The target is a Nif11 domain-containing protein from Spirochaetota.

Target sequence: MNNAKDFITKIQTDSSFRISLYEYDKKNDLFDFLKESGYSFTEIELENTLNQMLTRCQYQEIGEQLETIKIWWNMLLM

Starting antibody Fv, numbered sequentially along each chain: VH: EVQLVESGGGLVQPGGSLRLSCAASGFTFSEYGMSWVRQAPGKGLEWVANIKARRRKKYYLDSLKGRFTISRDNAKNSLYLQMNSLRAEDTAVYYCARINIELLNPLVPWGQGTLVTVSS VL: DIQMTQSPSSLSASVGDRVTITCRASQGIQMGVAWYQQKPGKAPKLLLYAASFLHSGVPSRFSGSGSGTDFTLTISSLQPEDFATYYCQQVKIYPYTFGQGTKVEIK

Predicted complex (target, then binder):
């Protein structure tokens, strides 16, 4: 089972994965895809993990990337 | 270098039809959504239509639905806008642009535009 | 549909001035705003994405702020090459509407 950090890391390192995810309009459709893809985490777990990674980040470029992922997630419709 | 080149603009009579093309290069066209935006002479930017890369979902300005059709051919790296039942108010420069999904959907880059003039 | 209202519609300013352009969304769009610059006869150029992130190659005198409904583009020290029309665009909910534009003229 892949957790929220595994998911965020995949977004950071795999551009095709990232692009395919960002094409989703709704969180429910995205969570269905993630469950089928072997990911298991709640929305709260994702938010907490993003915030922890942002707090520990020492590189401006990585911090901006993580902030962009957080903004993307918050802008998705239910 | 990412490039977008529009073509197919010109003079057309009211009620006529025109098909615009946008040739893309310098990126993996099939992975990115694409957009048409128009600008009437002396006026502001007006969003016309988007087509997503995945499943080719299409979105239109409501007033243009049924008259305009956005489409793409990924094998030819080309974006299209079919414009039917043209009216004088459709006179504009038409830009194609790439939706940069990784930057949360701003339009970058833009083509140089192609002028459509609808006049008797 | 979300209406984007820019203010002012036009302004005149001197080189070195601080210029502020605002954009208001008719409903909440979080950070879903892009800002563009357009010079006469040219295609628009991306300045800012996600309300506040500077696009690559854009001078640091450009900055953006805001979330929700109220957004601001600021030019900290206006330069002669900043003569242009500026547009905001919301990118959260289709249709992805533009503001009506703000023309900036250099005195």
């Amino acid at each position: 089972m892949n957790n929220a950090k595994d998911f965020i890391t995949k977004i950071q390192t795999d551009s095709s994965f990232r692009i395919s995810l960002y094409e989703y309009d709704k969180k429910n459709d995205l969570f269905d895809f993630l469950k089928e893809s072997g990911y298991s985490f709640t929305e709260i777990e994702l938010e907490n993990t993003l915030n922890q990674m942002l707090t520990r980040c020492q590189y401006q470029e990585i911090g901006e990337q993580l902030e962009t992922i957080k903004i993307w997630w918050n802008m998705l419709l239910m | 270098e990412v490039q977008l080149v529009e073509s197919g603009g010109g003079l057309v009579q009211p009620g006529g039809s025109l098909r615009l093309s946008c040739a893309a290069s310098g990126f993996t066209f099939s992975e990115y959504g694409m957009s048409w935006v128009r600008q009437a002479p002396g006026k502001g930017l007006e969003w016309v239509a988007n087509i997503k890369a995945r499943r080719r979902k299409k979105y239109y300005l409501d007033s243009l639905k049924g008259r305009f059709t956005i489409s793409r051919d990924n094998a030819k790296n080309s974006l299209y806008l079919q414009m039917n039942s043209l009216r004088a108010e459709d006179t504009a420069v038409y830009y194609c642009a790439r939706i940069n999904i990784e930057l949360l959907n701003p339009l970058v880059p833009w083509g140089q535009g192609t002028l459509v003039t609808v006049s008797s | 549909d979300i209406q984007m209202t820019q203010s002012p519609s036009s302004l005149s300013a001197s080189v070195g001035d601080r210029v502020t352009i605002t954009c208001r969304a008719s409903q909440g769009i979080q950070m879903g705003v892009a800002w563009y610059q357009q010079k006469p006869g040219k295609a628009p150029k991306l300045l800012l994405y996600a309300a506040s992130f500077l696009h690559s190659g854009v001078p640091s005198r450009f900055s953006g702020s805001g979330s929700g409904t109220d957004f601001t583009l600021t030019i900290s020290s206006l330069q002669p090459e900043d003569f242009a029309t500026y547009y905001c665009q919301q990118v959260k909910i289709y249709p992805y509407t533009f503001g009506q534009g703000t023309k900036v003229e250099i005195k």

Nothing here was measured, and all structures and effects on binding are computed predictions.

The first step is light H55Y, in CDR-L2, where the histidine has no stable contact with the target. What the mutation is predicted to do to binding is leave it about as is. The tyrosine finds no lasting partner either, so the position probably lies too far out for a change of ring to matter. The starting design remains the parent, the best design so far and the one that receives the next mutation.

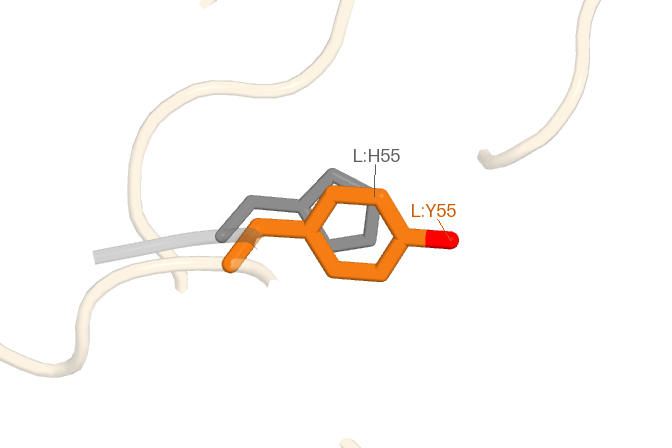
Light H55Y, with no target residue near enough to draw; close-ups show the old side chain in gray, the new one in orange and target residues in blue. Only one of the repeated predictions is pictured each time, with dashes for its possible hydrogen bonds; the discussion ignores those that don't recur across predictions.

Next come light Q30Y and G32W together, in CDR-L1. Q30 hydrogen-bonds to the backbone of target N74 and rests against target M75, which G32 only grazes. The variant's predicted binding trails the parent's by a wide margin. The model cannot place the antibody with confidence, so there are no new contacts to read. Two aromatic rings may be more than this spot can hold, and the glutamine's hydrogen bond may be missed, but this step cannot separate the two effects.

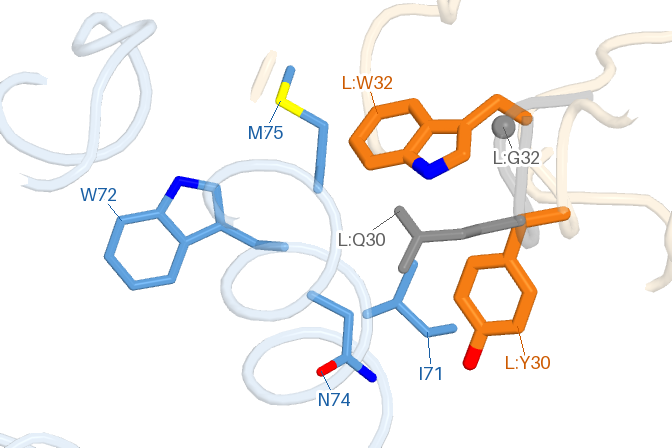
Light Q30Y and G32W, with target I71, W72, N74 and M75.

Light G32Y changes only the glycine that brushes target M75. It is predicted to be strongly unfavorable for binding. Again no reliable pose emerges, this time with Q30 intact, so a ring at position 32 is enough to do the damage. A glycine with few contacts can look like an opening, yet its small size may be what lets the loop approach the target. The parent keeps G32.

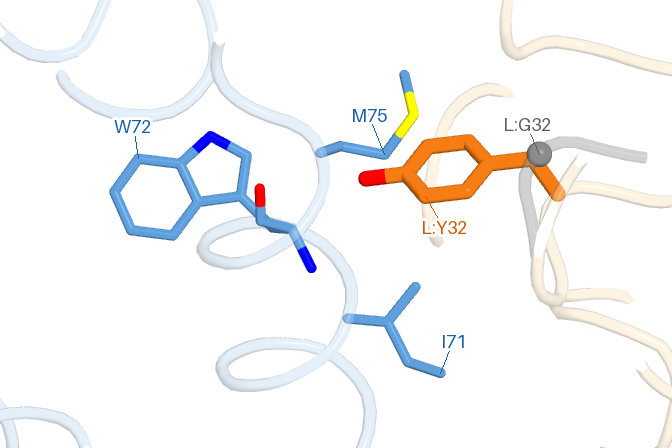
Light G32Y, with target I71, W72 and M75.

Heavy E31D shortens a CDR-H1 side chain that hydrogen-bonds to target S16. Of the parent and the variant, neither is predicted to be the better binder. The aspartate gives up that bond and lies against target I19 instead. An exposed hydrogen bond competes with water and is often worth little, which may be why the exchange is even. E31 stays.

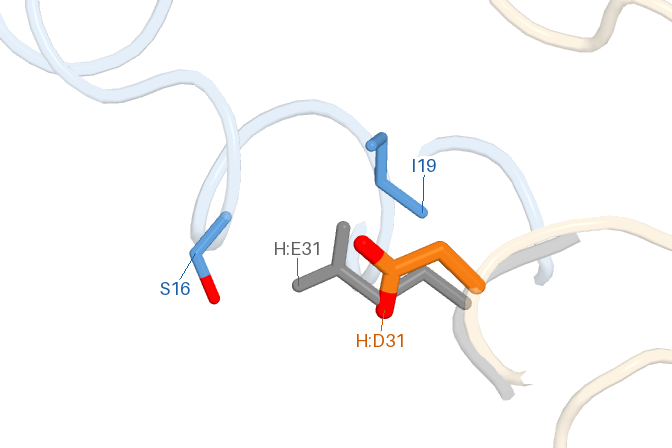
Heavy E31D, with target S16 and I19.

Light M31R replaces a CDR-L1 methionine that packs against target I71. Checked in silico, it looks like a wash. The arginine leans on I71 too, presumably because its hydrocarbon stem can stand in for methionine. Its charge finds no steady partner, and the mutation is not kept.

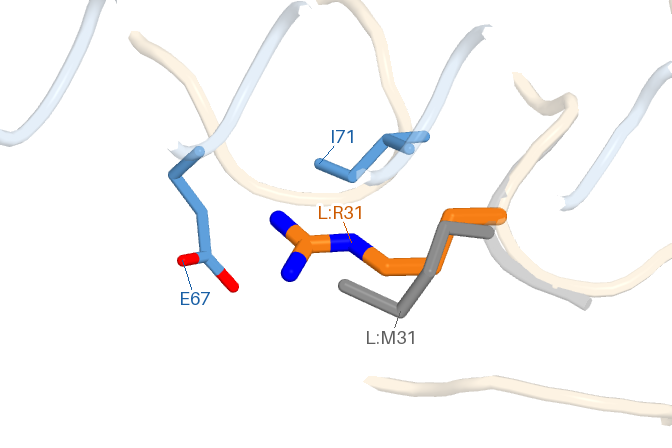
Light M31R, with target E67 and I71.

Heavy E31L and G33W are tried together in CDR-H1, where E31 bonds to target S16 and G33 just reaches target E23. With the parent as the baseline, the pair lowers predicted affinity. The leucine meets target I19, while the tryptophan packs against target Y22 and E23 and hydrogen-bonds to the latter. However, heavy I101 loses its contact with E23, and heavy L104 its contact with Y22. The large ring may be displacing CDR-H3, although either mutation could contribute to the loss.

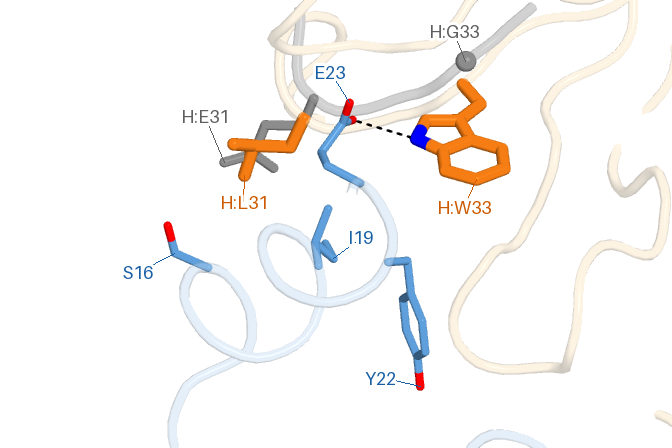
Heavy E31L and G33W, with target S16, I19, Y22 and E23.

Heavy Y32V removes a CDR-H1 ring that only skims target I19. Its predicted effect is to leave binding about where it was. The valine makes no persistent contact, which suggests that the tyrosine contributes little to the interface. The parent is unchanged.

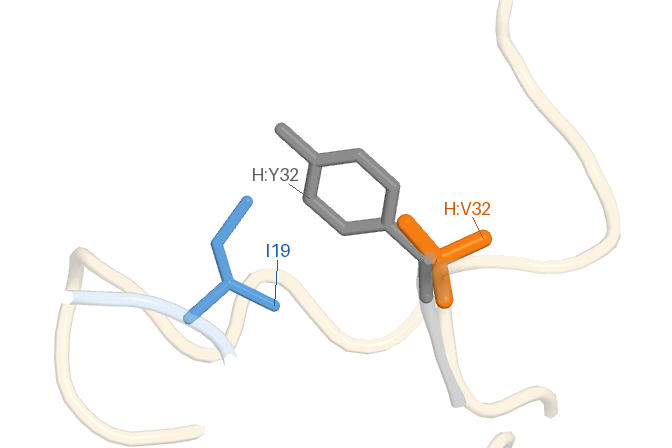
Heavy Y32V, with target I19.

The next step combines heavy G33R and L104M. G33 sits at the edge of target E23, while L104, in CDR-H3, nestles among target Y22, T68, I71 and W72. The variant's modelled binding falls short of the parent's. The arginine gains a hydrogen bond to the backbone of Y22 and a salt bridge with target D25, and the methionine trades Y22 for target M75. Meanwhile heavy I101 stops packing against E23, and heavy E102 against target R18 and I19. Neither mutation is isolated, but a large residue at 33 again coincides with lost CDR-H3 contacts, which may outweigh the new bonds.

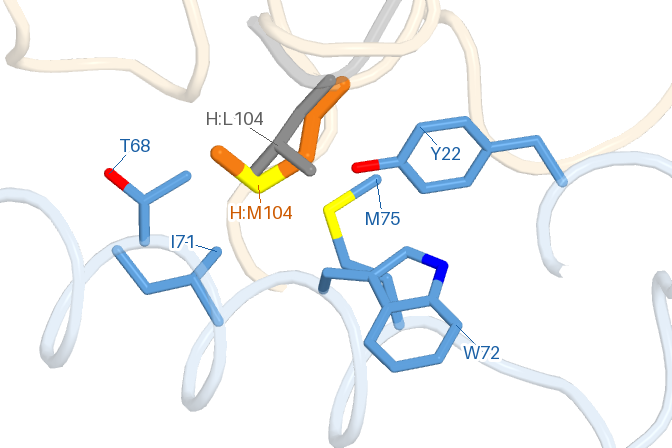
Heavy L104M, with target Y22, T68, I71, W72 and M75.

Heavy I101S shrinks a CDR-H3 residue that packs against target I19, Y22 and E23. The mutation is predicted to be neutral for binding. The serine still touches Y22 and hydrogen-bonds to the backbone of I19, and the backbone of heavy G33 picks up a bond to E23. These polar contacts plausibly offset the lost packing, so the position does not seem to need a hydrophobic residue. With no clear gain, the serine is not adopted.

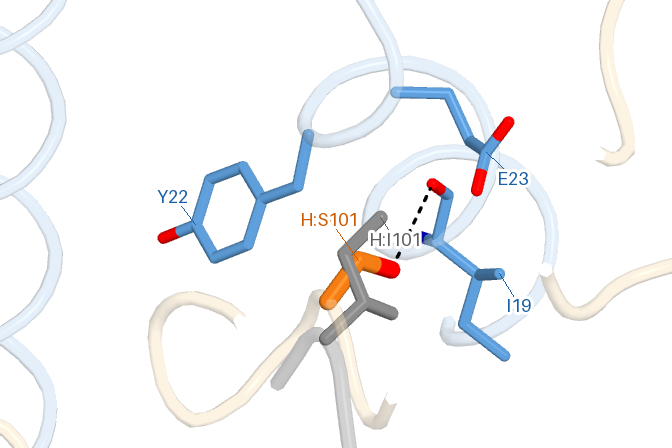
Heavy I101S, with target I19, Y22 and E23.

Light V91L lengthens a CDR-L3 side chain that has only a glancing contact with target M75. Between parent and variant, the prediction picks no winner. The leucine reaches M75 no better, while heavy E102 stops packing against target R18 and light F53 against target E64. The extra carbon appears to buy nothing, and V91 stays.

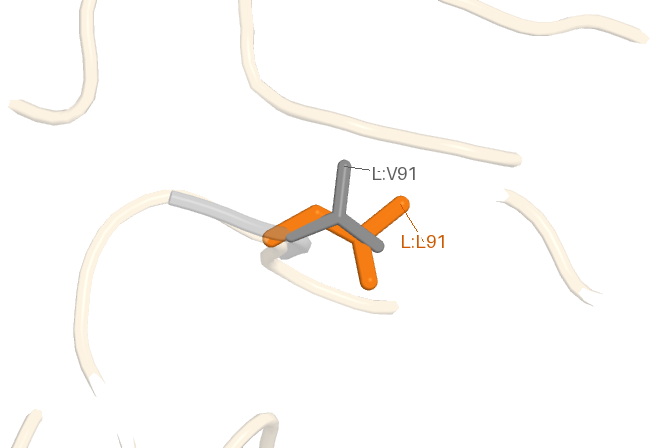
Light V91L, with no target residue near enough to draw.

Heavy G33D, made alone, replaces the glycine that grazes target E23. In silico, it looks like a downgrade. The aspartate puts one negative charge beside another. The backbone hydrogen bond from heavy A53 to E23 disappears, heavy K52 moves its bond from the backbone of E23 to that of target Y22, and heavy E102 gains Y22 as heavy I101 loses target I19. Repulsion probably contributes. Since variants with aromatic, basic and acidic residues here all fare worse, a shortage of room may be the common cause.

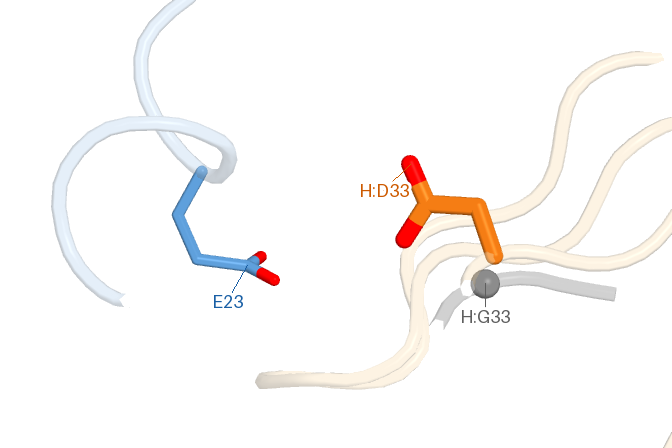
Heavy G33D, with target E23.

Heavy E102Q and L104V both alter CDR-H3. E102 packs against target R18 and I19 and forms a salt bridge with R18, and L104 contacts target Y22, T68, I71 and W72. Relative to the parent, the pair raises predicted affinity, and the variant becomes the new parent. The glutamine has no salt bridge but lies against R18 and Y22, while the valine sits on T68, I71 and target M75.

The neighbors adjust as well. Light A50 reaches I71, the backbone of heavy R55 bonds to target E23, heavy K52 switches from the backbone of E23 to that of Y22, and heavy I101 lets go of I19 and E23. A smaller hydrophobic residue may let the loops settle more comfortably, but the credit belongs to the two mutations jointly.

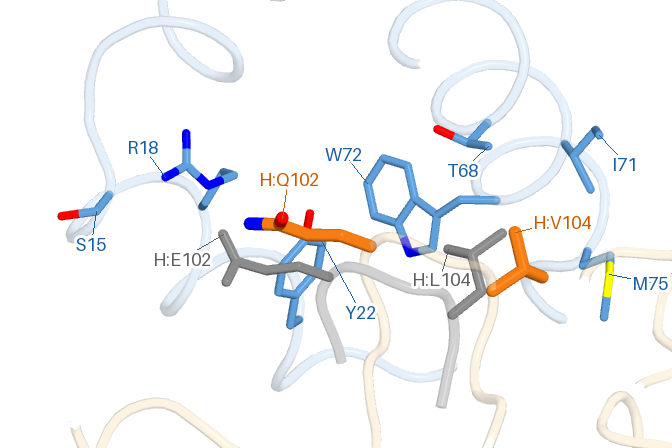
Heavy L104V and E102Q, with target S15, R18, Y22, T68, I71, W72 and M75.

On this parent, heavy R56G is paired with V104D. R56, in CDR-H2, hardly reaches target E23, whereas V104 rests on target T68, I71 and M75. What the pair is predicted to do to binding is weaken it severely. No dependable pose is found. Stripping water from a carboxylate to press it into a largely hydrophobic patch is costly, so the aspartate is the likelier cause, though the glycine could also loosen its loop. Both are discarded.

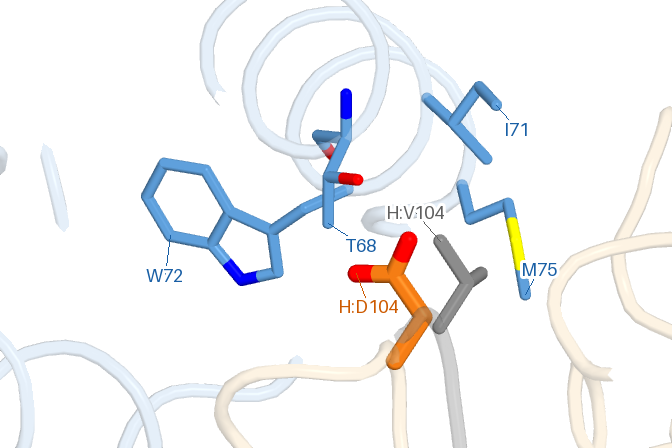
Heavy V104D, with target T68, I71, W72 and M75.

Heavy E31L is now combined with R55E. In this parent, E31 packs against target I19, and R55 hydrogen-bonds through its backbone to target E23. Predicted binding by the variant lags behind the parent's. The leucine keeps the I19 contact, but the new glutamate loses the backbone bond and scarcely meets E23. Reversing a charge near an acidic stretch of the target is a plausible cause. Still, E31L has appeared only in pairs that fare worse, so it cannot be cleared.

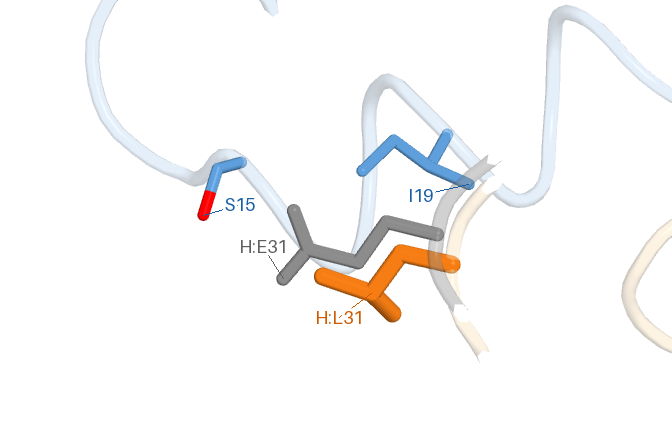
Heavy E31L, with target S15 and I19.

Heavy R54L changes a CDR-H2 residue that packs against target E23 and bonds to it through the backbone. The mutation is predicted to be favorable for binding, and it is carried forward. The leucine preserves both contacts and adds packing against target I19, although light A50 slips off target I71. The arginine had no salt bridge to lose, and a compact nonpolar side chain probably suits I19 and the stem of E23 better.

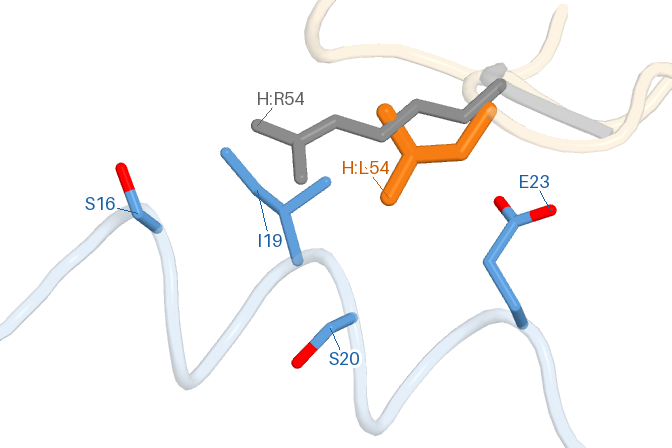
Heavy R54L, with target S16, I19, S20 and E23.

Heavy A53R and R55Y flank that leucine, and both old residues hydrogen-bond to target E23 through their backbones. Of the parent and the variant, the better predicted binder is the parent. The arginine keeps its backbone bond, adds a salt bridge with E23 and packs against E23 and target I19, but the tyrosine holds no steady contact. Heavy L54 loses I19 and heavy K57 loses a salt bridge with target D25, while light A50 regains target I71. The arginine may take the leucine's place on I19, or the loop may suffer from losing R55.

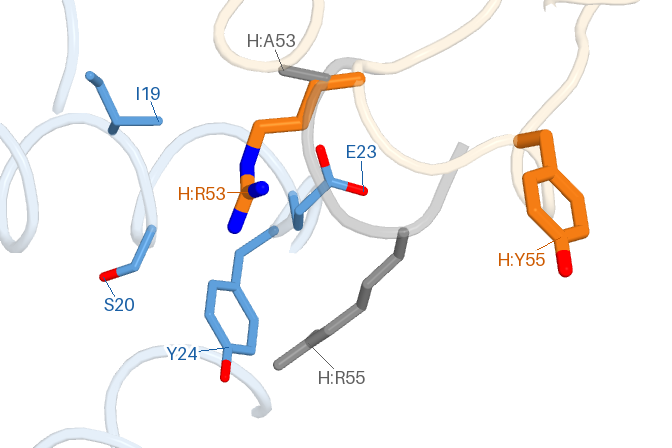
Heavy A53R and R55Y, with target I19, S20, E23 and Y24.

Heavy I101E replaces an isoleucine that, in this parent, packs only against target Y22. Checked in silico, it looks like a large upgrade, and it is kept. The glutamate also lies against Y22, with no salt bridge of its own. Heavy V104 gains packing with target W72, heavy Y59 with target D25 and light A50 with target I71, while heavy Q102 loses Y22 and a backbone hydrogen bond to target T68. The loops may be seating differently, but the contacts do not explain a gain this large.

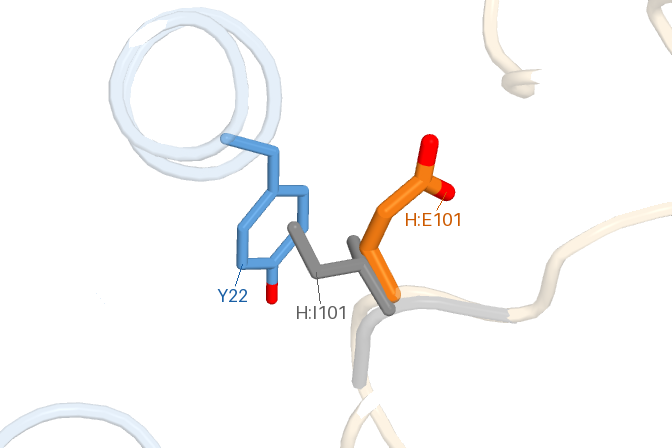
Heavy I101E, with target Y22.

This variant is the best design overall. It carries heavy R54L, I101E, E102Q and L104V, has a confidently modelled interface, and is predicted to bind far better than the start.

Final design: VH: EVQLVESGGGLVQPGGSLRLSCAASGFTFSEYGMSWVRQAPGKGLEWVANIKALRRKKYYLDSLKGRFTISRDNAKNSLYLQMNSLRAEDTAVYYCARINEQLVNPLVPWGQGTLVTVSS VL: DIQMTQSPSSLSASVGDRVTITCRASQGIQMGVAWYQQKPGKAPKLLLYAASFLHSGVPSRFSGSGSGTDFTLTISSLQPEDFATYYCQQVKIYPYTFGQGTKVEIK

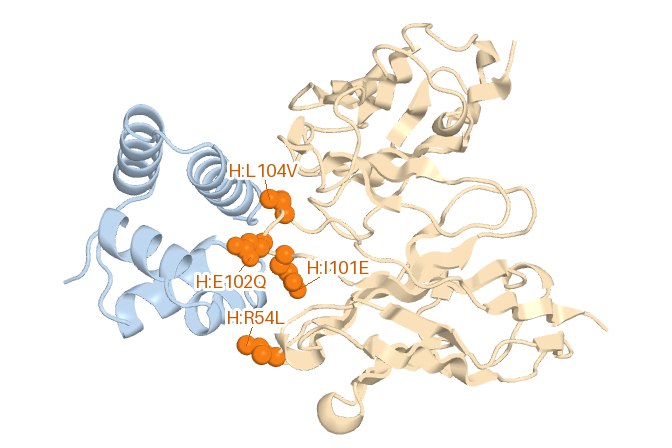
The final complex, with the target in pale blue, the binder in pale orange and the side chains that differ from the start as orange spheres.

The predictions favor a binder that covers two neighboring parts of this target. On the stretch from target R18 to D25, the backbone of heavy 53 to 55 hydrogen-bonds to E23, and heavy K52, K57 and Y59 supply positive charges and a hydroxyl for D25. Leucine is preferred to arginine at heavy 54, against target I19, S20 and E23. Glutamate is favored at heavy 101, beside target Y22, and glutamine serves at heavy 102 without a salt bridge to R18.

The second part, around target T68, I71, W72 and M75, mainly calls for nonpolar packing. Heavy 104 supplies it, with valine in the best design, supported by light M31, A50, F53 and K92, while light Q30 bonds to the backbone of target N74.

The predictions argue against a ring at light 32 and against replacing the glycine at heavy 33, especially where an acid would face target E23. With less certainty, since the mutations came in pairs, they also disfavor an acid at heavy 104 and the loss of heavy R55. A new salt bridge or hydrogen bond appears to be a poor bargain when it displaces contacts the loops already make.